The target, an SRPBCC family protein, poses a problem of mixed chemistry. Its largely helical site sets aliphatic side chains, which gain from being shielded from water, beside charged groups of both signs, which are costly to bury without a partner. The binder is a 124-residue nanobody. All structures and binding outcomes described here are computed, and none has been measured.

Target sequence: MTKNIISKIVELENCSEENLSKAVYKSEIWEEISPVNEMKAEFRSPNVLYSEIIDRVAVLNYPIELQGELVLTDKGVESDKGHLIEFNVRNNKDVKKLEGNLRIKNLQENKVKIGVFIHTFLLESDFLNLVGKNAWELVLRTKITDLLRNLEKLCKERSISNFL

Starting nanobody: QVQLQESGGGLVQAGGSLRLSCAASEHTSSIYAMGWFRQAPGKEREFVAAIHWEVSFTYYADSVKGRFTISRDNAKRTQYLQMSSLKPEDTAVYYCAASREDGLYTDADRYDYWGQGTQVTVSS

This is the structural model for those sequences.
């Protein structure tokens, strides 16, 4: 059993496993829900999302410019656990490893459970680690929380279908 | 429902110290962070300090950094804001707040539970 350092699970209304599993492969969804100042995203192959991010992390008062690839590996649907999509970051000069998975499961009509699970998070730069390992882990927790809140908003507004 | 109650406010001379307390009516494992906000007359409520429960990280507004310390006592379900080197511009109603969201936020809209406030007045 892989131990997760971060686990975030939310229930969303007016979205389904089918719609969310498709939305993960739409770069415009990532641009819309990512809680950063600026993001450009594009799929450079069916399962590899390239992105460029500009942000300023308020609690650290630190500007961030990042670029890299998010590799998605669809592991399929298990009837009692839902849809599993694994992910990892590569080709990022500041992030050595970021690995985890999404789990998406219909609960009932118009309600879906989505979980984001991180099991590995390692940074390349000693500069980034000078703020402290807890600080960057907290930033990651904050970004996942805000990303899921933005997704919740799209579901509530019934806006996901506009991207599919 | 978690209810928060602040205490420890009062009148103090510039350069003095106060310790604010924030007692919870009950504990819930769904609280990830607690913070302090303040509001002076005619101004917006502003962030003062916060502490994240699981990551053990504290963060302070620049205006209070080095002078204020946030801490907690799990056994008493109480959090504290130790204020030192107080200035007249620290005069405000101080609010304790708690968040069910995992992260550390300076925006008041991200806090779900609020105390009723305690007045701190710093005379010159």
């Amino acid at each position: 059993m892989t131990k997760n350092i971060i686990s975030k699970i939310v229930e969303l209304e007016n979205c389904s496993e089918e719609n969310l599993s498709k939305a993960v492969y739409k770069s415009e969804i990532w641009e819309e829900i990512s809680p950063v100042n600026e993001m450009k995203a594009e799929f450079r192959s069916p399962n590899v999302l390239y992105s460029e991010i500009i942000d300023r992390v308020a609690v650290l008062n630190y500007p961030i410019e990042l670029q890299g690839e998010l590799v998605l590996t669809d592991k399929g649907v298990e009837s009692d656990k839902g849809h599993l999509i694994e992910f990892n970051v590569r080709n990022n000069k500041d992030v050595k490893k970021l690995e985890g998975n999404l789990r998406i499961k219909n609960l009932q009509e118009n309600k879906v459970k989505i979980g984001v699970f991180i099991h590995t998070f390692l940074l390349e730069s000693d500069f980034l680690n000078l703020v402290g390992k807890n600080a960057w882990e907290l930033v990651l927790r904050t970004k996942i929380t805000d990303l899921l809140r933005n997704l919740e908003k799209l579901c509530k507004e019934r806006s996901i279908s506009n991207f599919l | 429902q978690v209810q928060l109650q602040e205490s420890g406010g009062g009148l103090v001379q510039a350069g003095g110290s106060l310790r604010l307390s924030c007692a919870a009516s009950e504990h819930t494992s769904s609280i990830y962070a607690m913070g302090w906000f303040r509001q002076a007359p005619g101004k917006e409520r502003e962030f003062v300090a916060a502490i994240h429960w699981e990551v053990s990280f504290t963060y302070y507004a620049d205006s209070v950094k080095g002078r204020f310390t946030i801490s907690r006592d799990n056994a008493k379900r109480t959090q504290y804001l130790q204020m030192s080197s107080l200035k007249p511009e620290d005069t405000a109603v101080y609010y304790c707040a708690a968040s069910r969201e995992d992260g550390l936020y300076t925006d008041a809209d991200r806090y779900d539970y609020w105390g009723q406030g305690t007045q701190v007045t710093v005379s010159s």

Residues are numbered sequentially along each chain, without an antibody numbering scheme. At the start, the binder's CDR2 loop meets target V59 and the helix from N134 to R141, while CDR3 follows that helix to R149 and also reaches target K8 on a strand. Each trial mutates the best design so far, called the reference, and is compared with it.

## Trial 1: E101T and D102L

The predicted effect of E101T with D102L on binding is strongly detrimental. In the reference, these CDR3 carboxylates face three positive charges: E101 pairs with target R149, and D102 with target K8 and R141. Neither threonine nor leucine can form a salt bridge, and the variant has no reliable placement on the target. Lost charge pairing is a likely cause, though the two mutations cannot be judged separately.

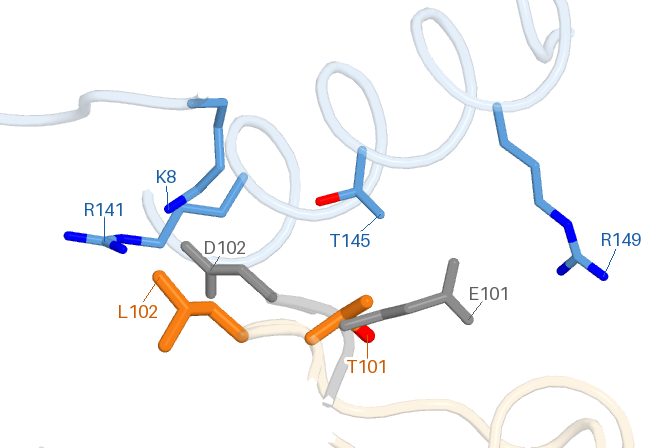
E101T and D102L are laid onto the reference pose, with old side chains in gray, new ones in orange, and target K8, R141, T145 and R149 in blue. Here and below, any dashes link polar atoms that lie close in one sampled model; the discussion ignores those that don't recur across predictions.

## Trial 2: T106I

Under the T106I mutation, interaction with the target is predicted to be favoured. The CDR3 threonine makes no steady contact, whereas isoleucine grazes target A58, and elsewhere binder S56 gains a backbone hydrogen bond to target N134. A nonpolar side chain plausibly suits the aliphatic surface around target A58 and V59. This variant becomes the reference.

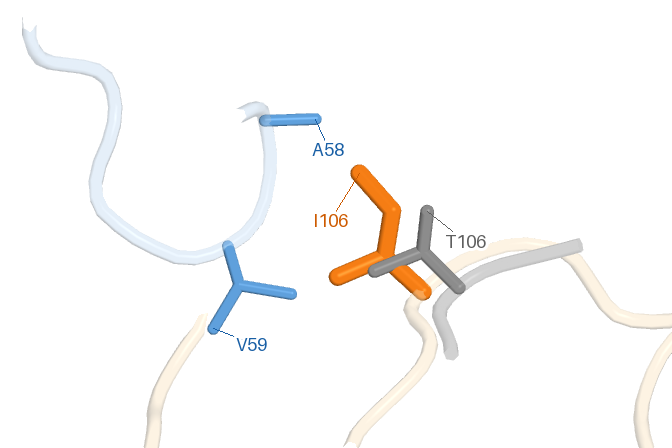
T106I is shown with target A58 and V59.

## Trial 3: I106D

Introduced into the reference, I106D produces a large loss in predicted binding. The light touch on target A58 disappears, as does the hydrogen bond from binder S56 to target N134. Threonine also lacked these contacts, and aspartate may bring the further cost of holding a charge near a nonpolar surface. I106 stays.

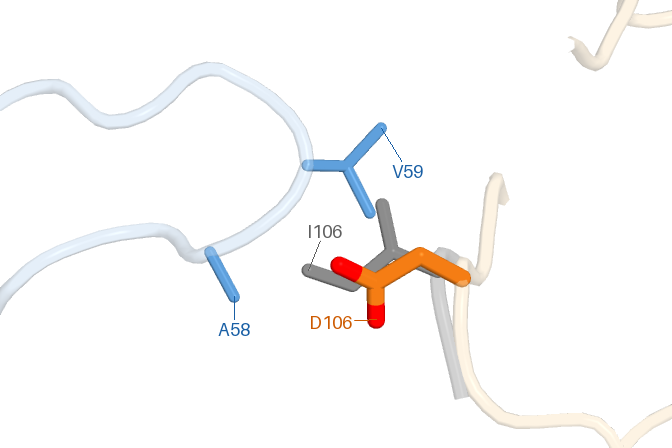
I106D is shown with target A58 and V59.

## Trial 4: Y105L

The Y105L variant is expected to associate with the target far less readily than the reference. In CDR3, Y105 lies against target T142 and D146 and forms a hydrogen bond to D146. Leucine offers neither the flat ring nor the hydroxyl, and no dependable binding geometry emerges. Hydrophobicity alone seems insufficient for this polar stretch of helix.

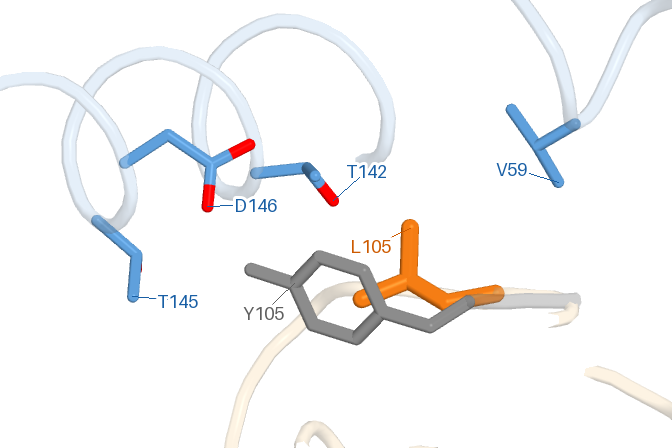
Y105L is shown with target V59, T142, T145 and D146.

## Trial 5: A33S and Y59W

Modelled affinity after A33S and Y59W stands above that of the reference. In CDR2, binder Y59 rests on target V59 and hydrogen-bonds to the backbone of target A58. Tryptophan gives up that bond but spans target V59 and L138, while binder F57 gains contact with target L60. Position 33, in CDR1, has no steady contact before or after. Broader nonpolar packing is the likelier explanation, but neither mutation is tested alone. Both are carried forward.

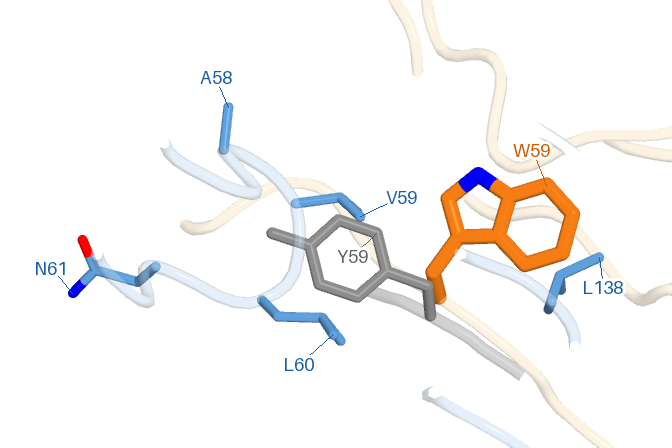
Y59W is shown with target A58, V59, L60, N61 and L138.

## Trial 6: G103D and R110L

The variant carrying G103D and R110L is predicted to be strongly affinity-lowering. In the reference CDR3, G103 just brushes target L138 and T142, while R110 forms a salt bridge with target D146 and lies against target R149 despite their like charge. Leucine removes that repulsion but also the bridge, and aspartate adds bulk and charge where there may be little room. Either could explain why the variant finds no clear binding mode.

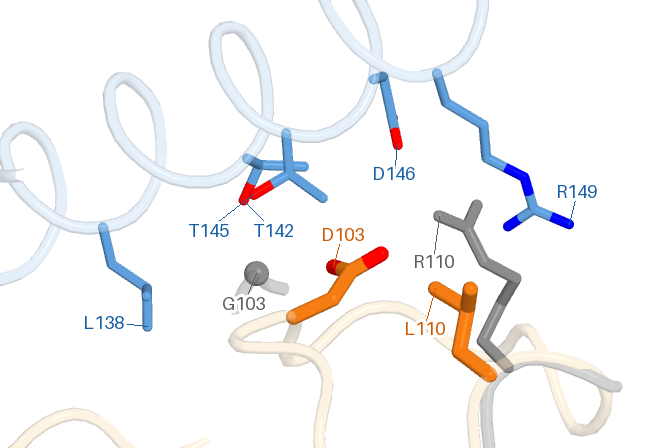
G103D and R110L are laid onto the reference pose near target L138, T142, T145, D146 and R149.

## Trial 7: G103T and L104N

The computed effect of G103T with L104N on binding is severely detrimental. In CDR3, L104 nestles among target V59, L138 and V139 and makes a backbone hydrogen bond to target T142. Asparagine would bring a polar amide into this aliphatic cluster, and threonine may crowd the helix where glycine fits. The variant cannot be placed with confidence, so both explanations remain inferences.

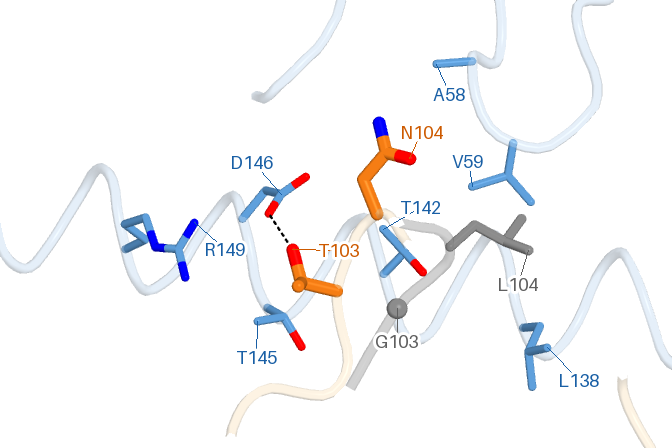
G103T and L104N are shown with target residues including V59, L138, T142 and T145.

## Trial 8: A108E

Under the A108E mutation, interaction with the target is expected to be essentially unaffected. Neither alanine nor glutamate at this CDR3 position makes steady contact, so the new charge probably stays in water. The reference keeps A108.

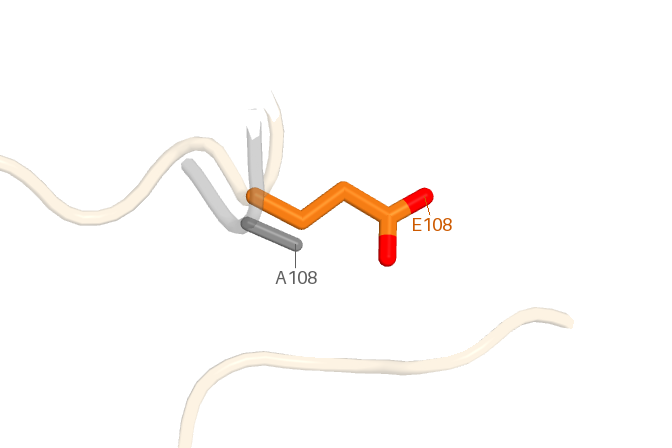
A108E is shown with no target residue close enough to be drawn.

## Trial 9: E101W and D102N

Introduced into the reference, E101W and D102N produce a large loss in modelled binding. Tryptophan cannot keep the salt bridge to target R149. Asparagine preserves the shape of aspartate but lacks the charge that pairs with target K8 and R141. As in trial 1, neutralizing both positions leaves no convincing complex, which suggests that neither aromatic bulk nor a neutral amide makes up for the pair of acids.

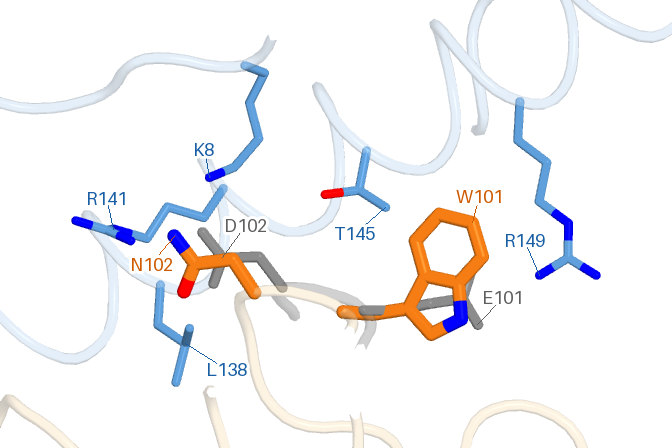
E101W and D102N are laid onto the reference pose near target K8, L138, R141, T145 and R149.

## Trial 10: D102E and L104F

With D102E and L104F, the nanobody is predicted to associate far less readily than the reference. Both mutations keep the general chemistry while adding size, yet the variant has no well-defined pose. Glutamate may overshoot the point between target K8 and R141, and phenylalanine may be too large for the space among target V59, L138 and V139. Fit appears to matter at one or both positions.

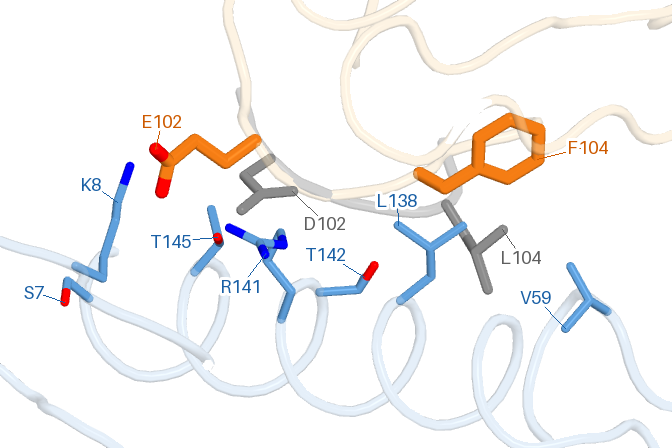
D102E and L104F are shown with target residues including K8, V59, L138 and R141.

## Trial 11: Y105A and I106Y

Computed affinity after Y105A and I106Y stands far below that of the reference. Alanine removes the ring that covers target T142 and the hydroxyl available to target D146, while tyrosine adds bulk where I106 only skims target V59. How the variant would sit is uncertain. Trial 4 suggests that losing Y105 could suffice, leaving the effect of I106Y unknown.

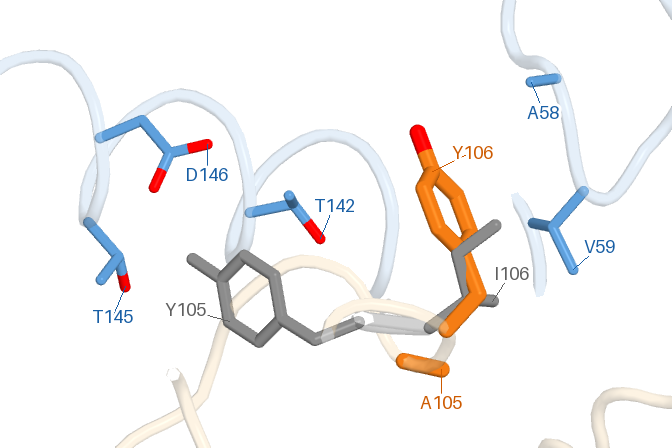
Y105A and I106Y are laid onto the reference pose near target A58, V59, T142, T145 and D146.

## Trial 12: Y32P and V55L

The combination of Y32P and V55L is modelled as sharply affinity-lowering. In CDR1, Y32 lightly touches target K8 and R141, and proline loses these contacts. In CDR2, V55 sits against target N134, E137 and R141, whereas leucine meets E137, L138 and R141 and makes a backbone hydrogen bond to N134. The nanobody shifts, and binder S56, F57 and W59 lose their respective contacts with target N134, L60 and V59. The longer leucine may displace CDR2, or proline may reshape CDR1.

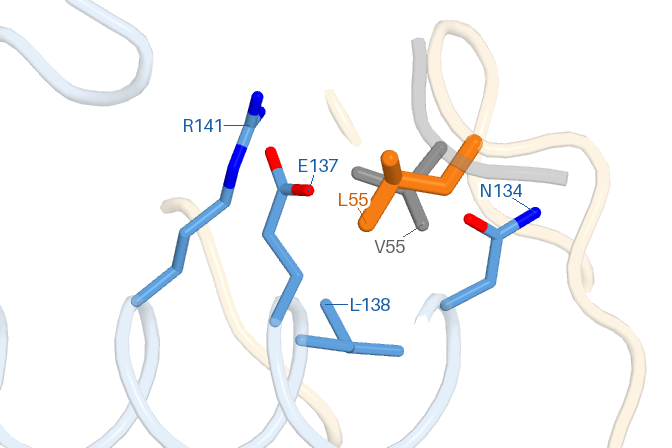
V55L is shown with target N134, E137, L138 and R141.

## Trial 13: D102Q

The predicted effect of D102Q on binding is strongly detrimental. Glutamine is longer than aspartate and neutral, so it cannot keep the salt bridges to target K8 and R141, and no trustworthy pose results. This single mutation isolates position 102: changing it is enough for a large predicted loss even with E101 intact.

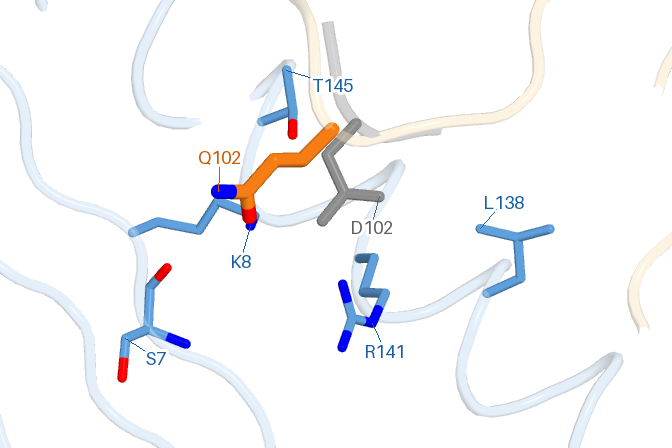
D102Q is laid onto the reference pose near target S7, K8, L138, R141 and T145.

## Trial 14: R110Y

Under the R110Y mutation, interaction with the target is expected to be heavily disfavoured. Tyrosine could in principle stack on target R149 without repulsion, but it gives up the salt bridge to target D146, and the variant's placement is unresolved. Consistent with trial 6, that bridge appears to be worth more than the nearby like charge costs.

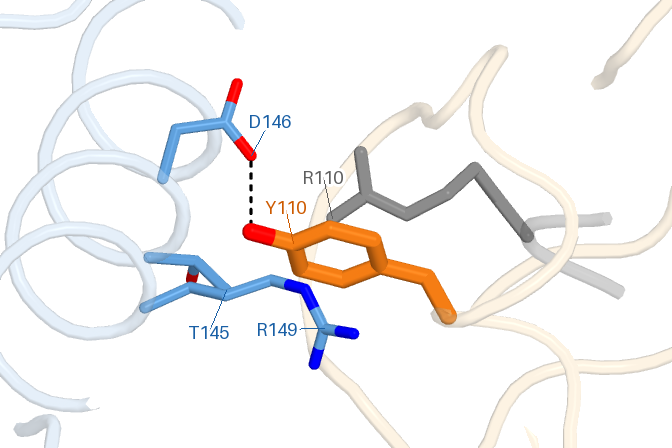
R110Y is shown with target T145, D146 and R149.

## Trial 15: M34V

Introduced into the reference, M34V produces no appreciable change in predicted binding. Neither side chain at this CDR1 position makes steady contact with the target, and one nonpolar residue is apparently tolerated in place of the other. M34 is retained.

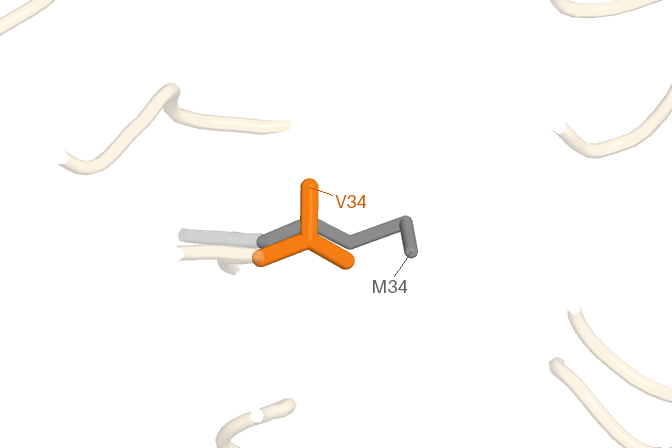
M34V is shown with no target residue near enough to be drawn.

## Trial 16: W53L and S56D

The variant with W53L and S56D is predicted to associate more readily than the reference. In CDR2, neither tryptophan nor leucine at position 53 has a steady target contact, and D56 keeps the backbone hydrogen bond that S56 makes to target N134. The contacts do not explain the gain, and neither mutation can be credited alone. Both are kept.

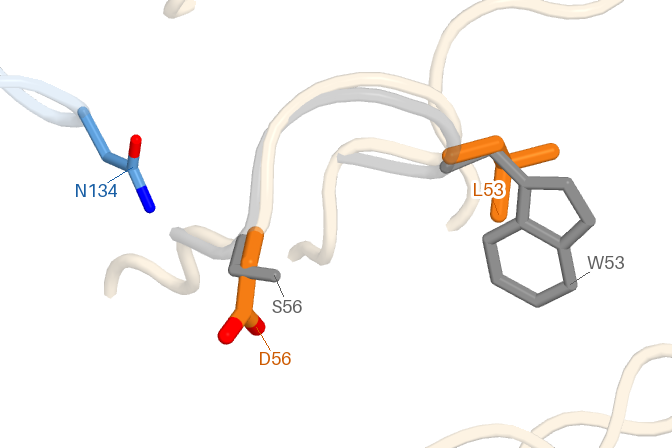
W53L and S56D are shown with target N134.

## The final design

The best design overall comes from trial 16 and carries A33S, W53L, S56D, Y59W and T106I. It is predicted to bind far better than the starting nanobody, and its interface is modelled with confidence.

Final sequence: QVQLQESGGGLVQAGGSLRLSCAASEHTSSIYSMGWFRQAPGKEREFVAAIHLEVDFTWYADSVKGRFTISRDNAKRTQYLQMSSLKPEDTAVYYCAASREDGLYIDADRYDYWGQGTQVTVSS

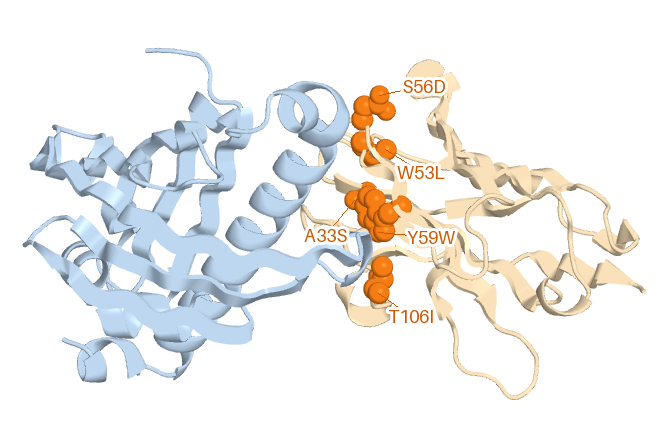
The final complex is shown with the target in pale blue, the binder in pale orange, and side chains that differ from the start as orange spheres.

## What this target wants

The predictions favour a CDR3 that answers the target's charges. Binder position 102 calls for a short carboxylate between target K8 and R141, position 110 for an arginine that pairs with target D146, and position 105 for a tyrosine against target T142 and D146. Single mutations support the importance of all three. Binder E101, which pairs with target R149, and binder G103 and L104 are also best kept, although they are changed only alongside other residues.

Over the aliphatic patch formed by target V59, L60, L138 and V139, the predictions favour nonpolar cover from binder F57, W59, L104 and I106. The rest of CDR2 holds the helix, with binder H52 on target L138, E54 paired with target R141, and V55 and D56 at target N134. Binder positions 34 and 108 make no steady contact and tolerate the substitutions tried.

The changes to avoid, on these predictions, are neutralizing the CDR3 salt bridges, removing the ring of Y105 and placing an acid at position 106. Enlarging side chains that already fit closely, at binder positions 55 and 102 to 104, also warrants caution, even when their chemical class is preserved.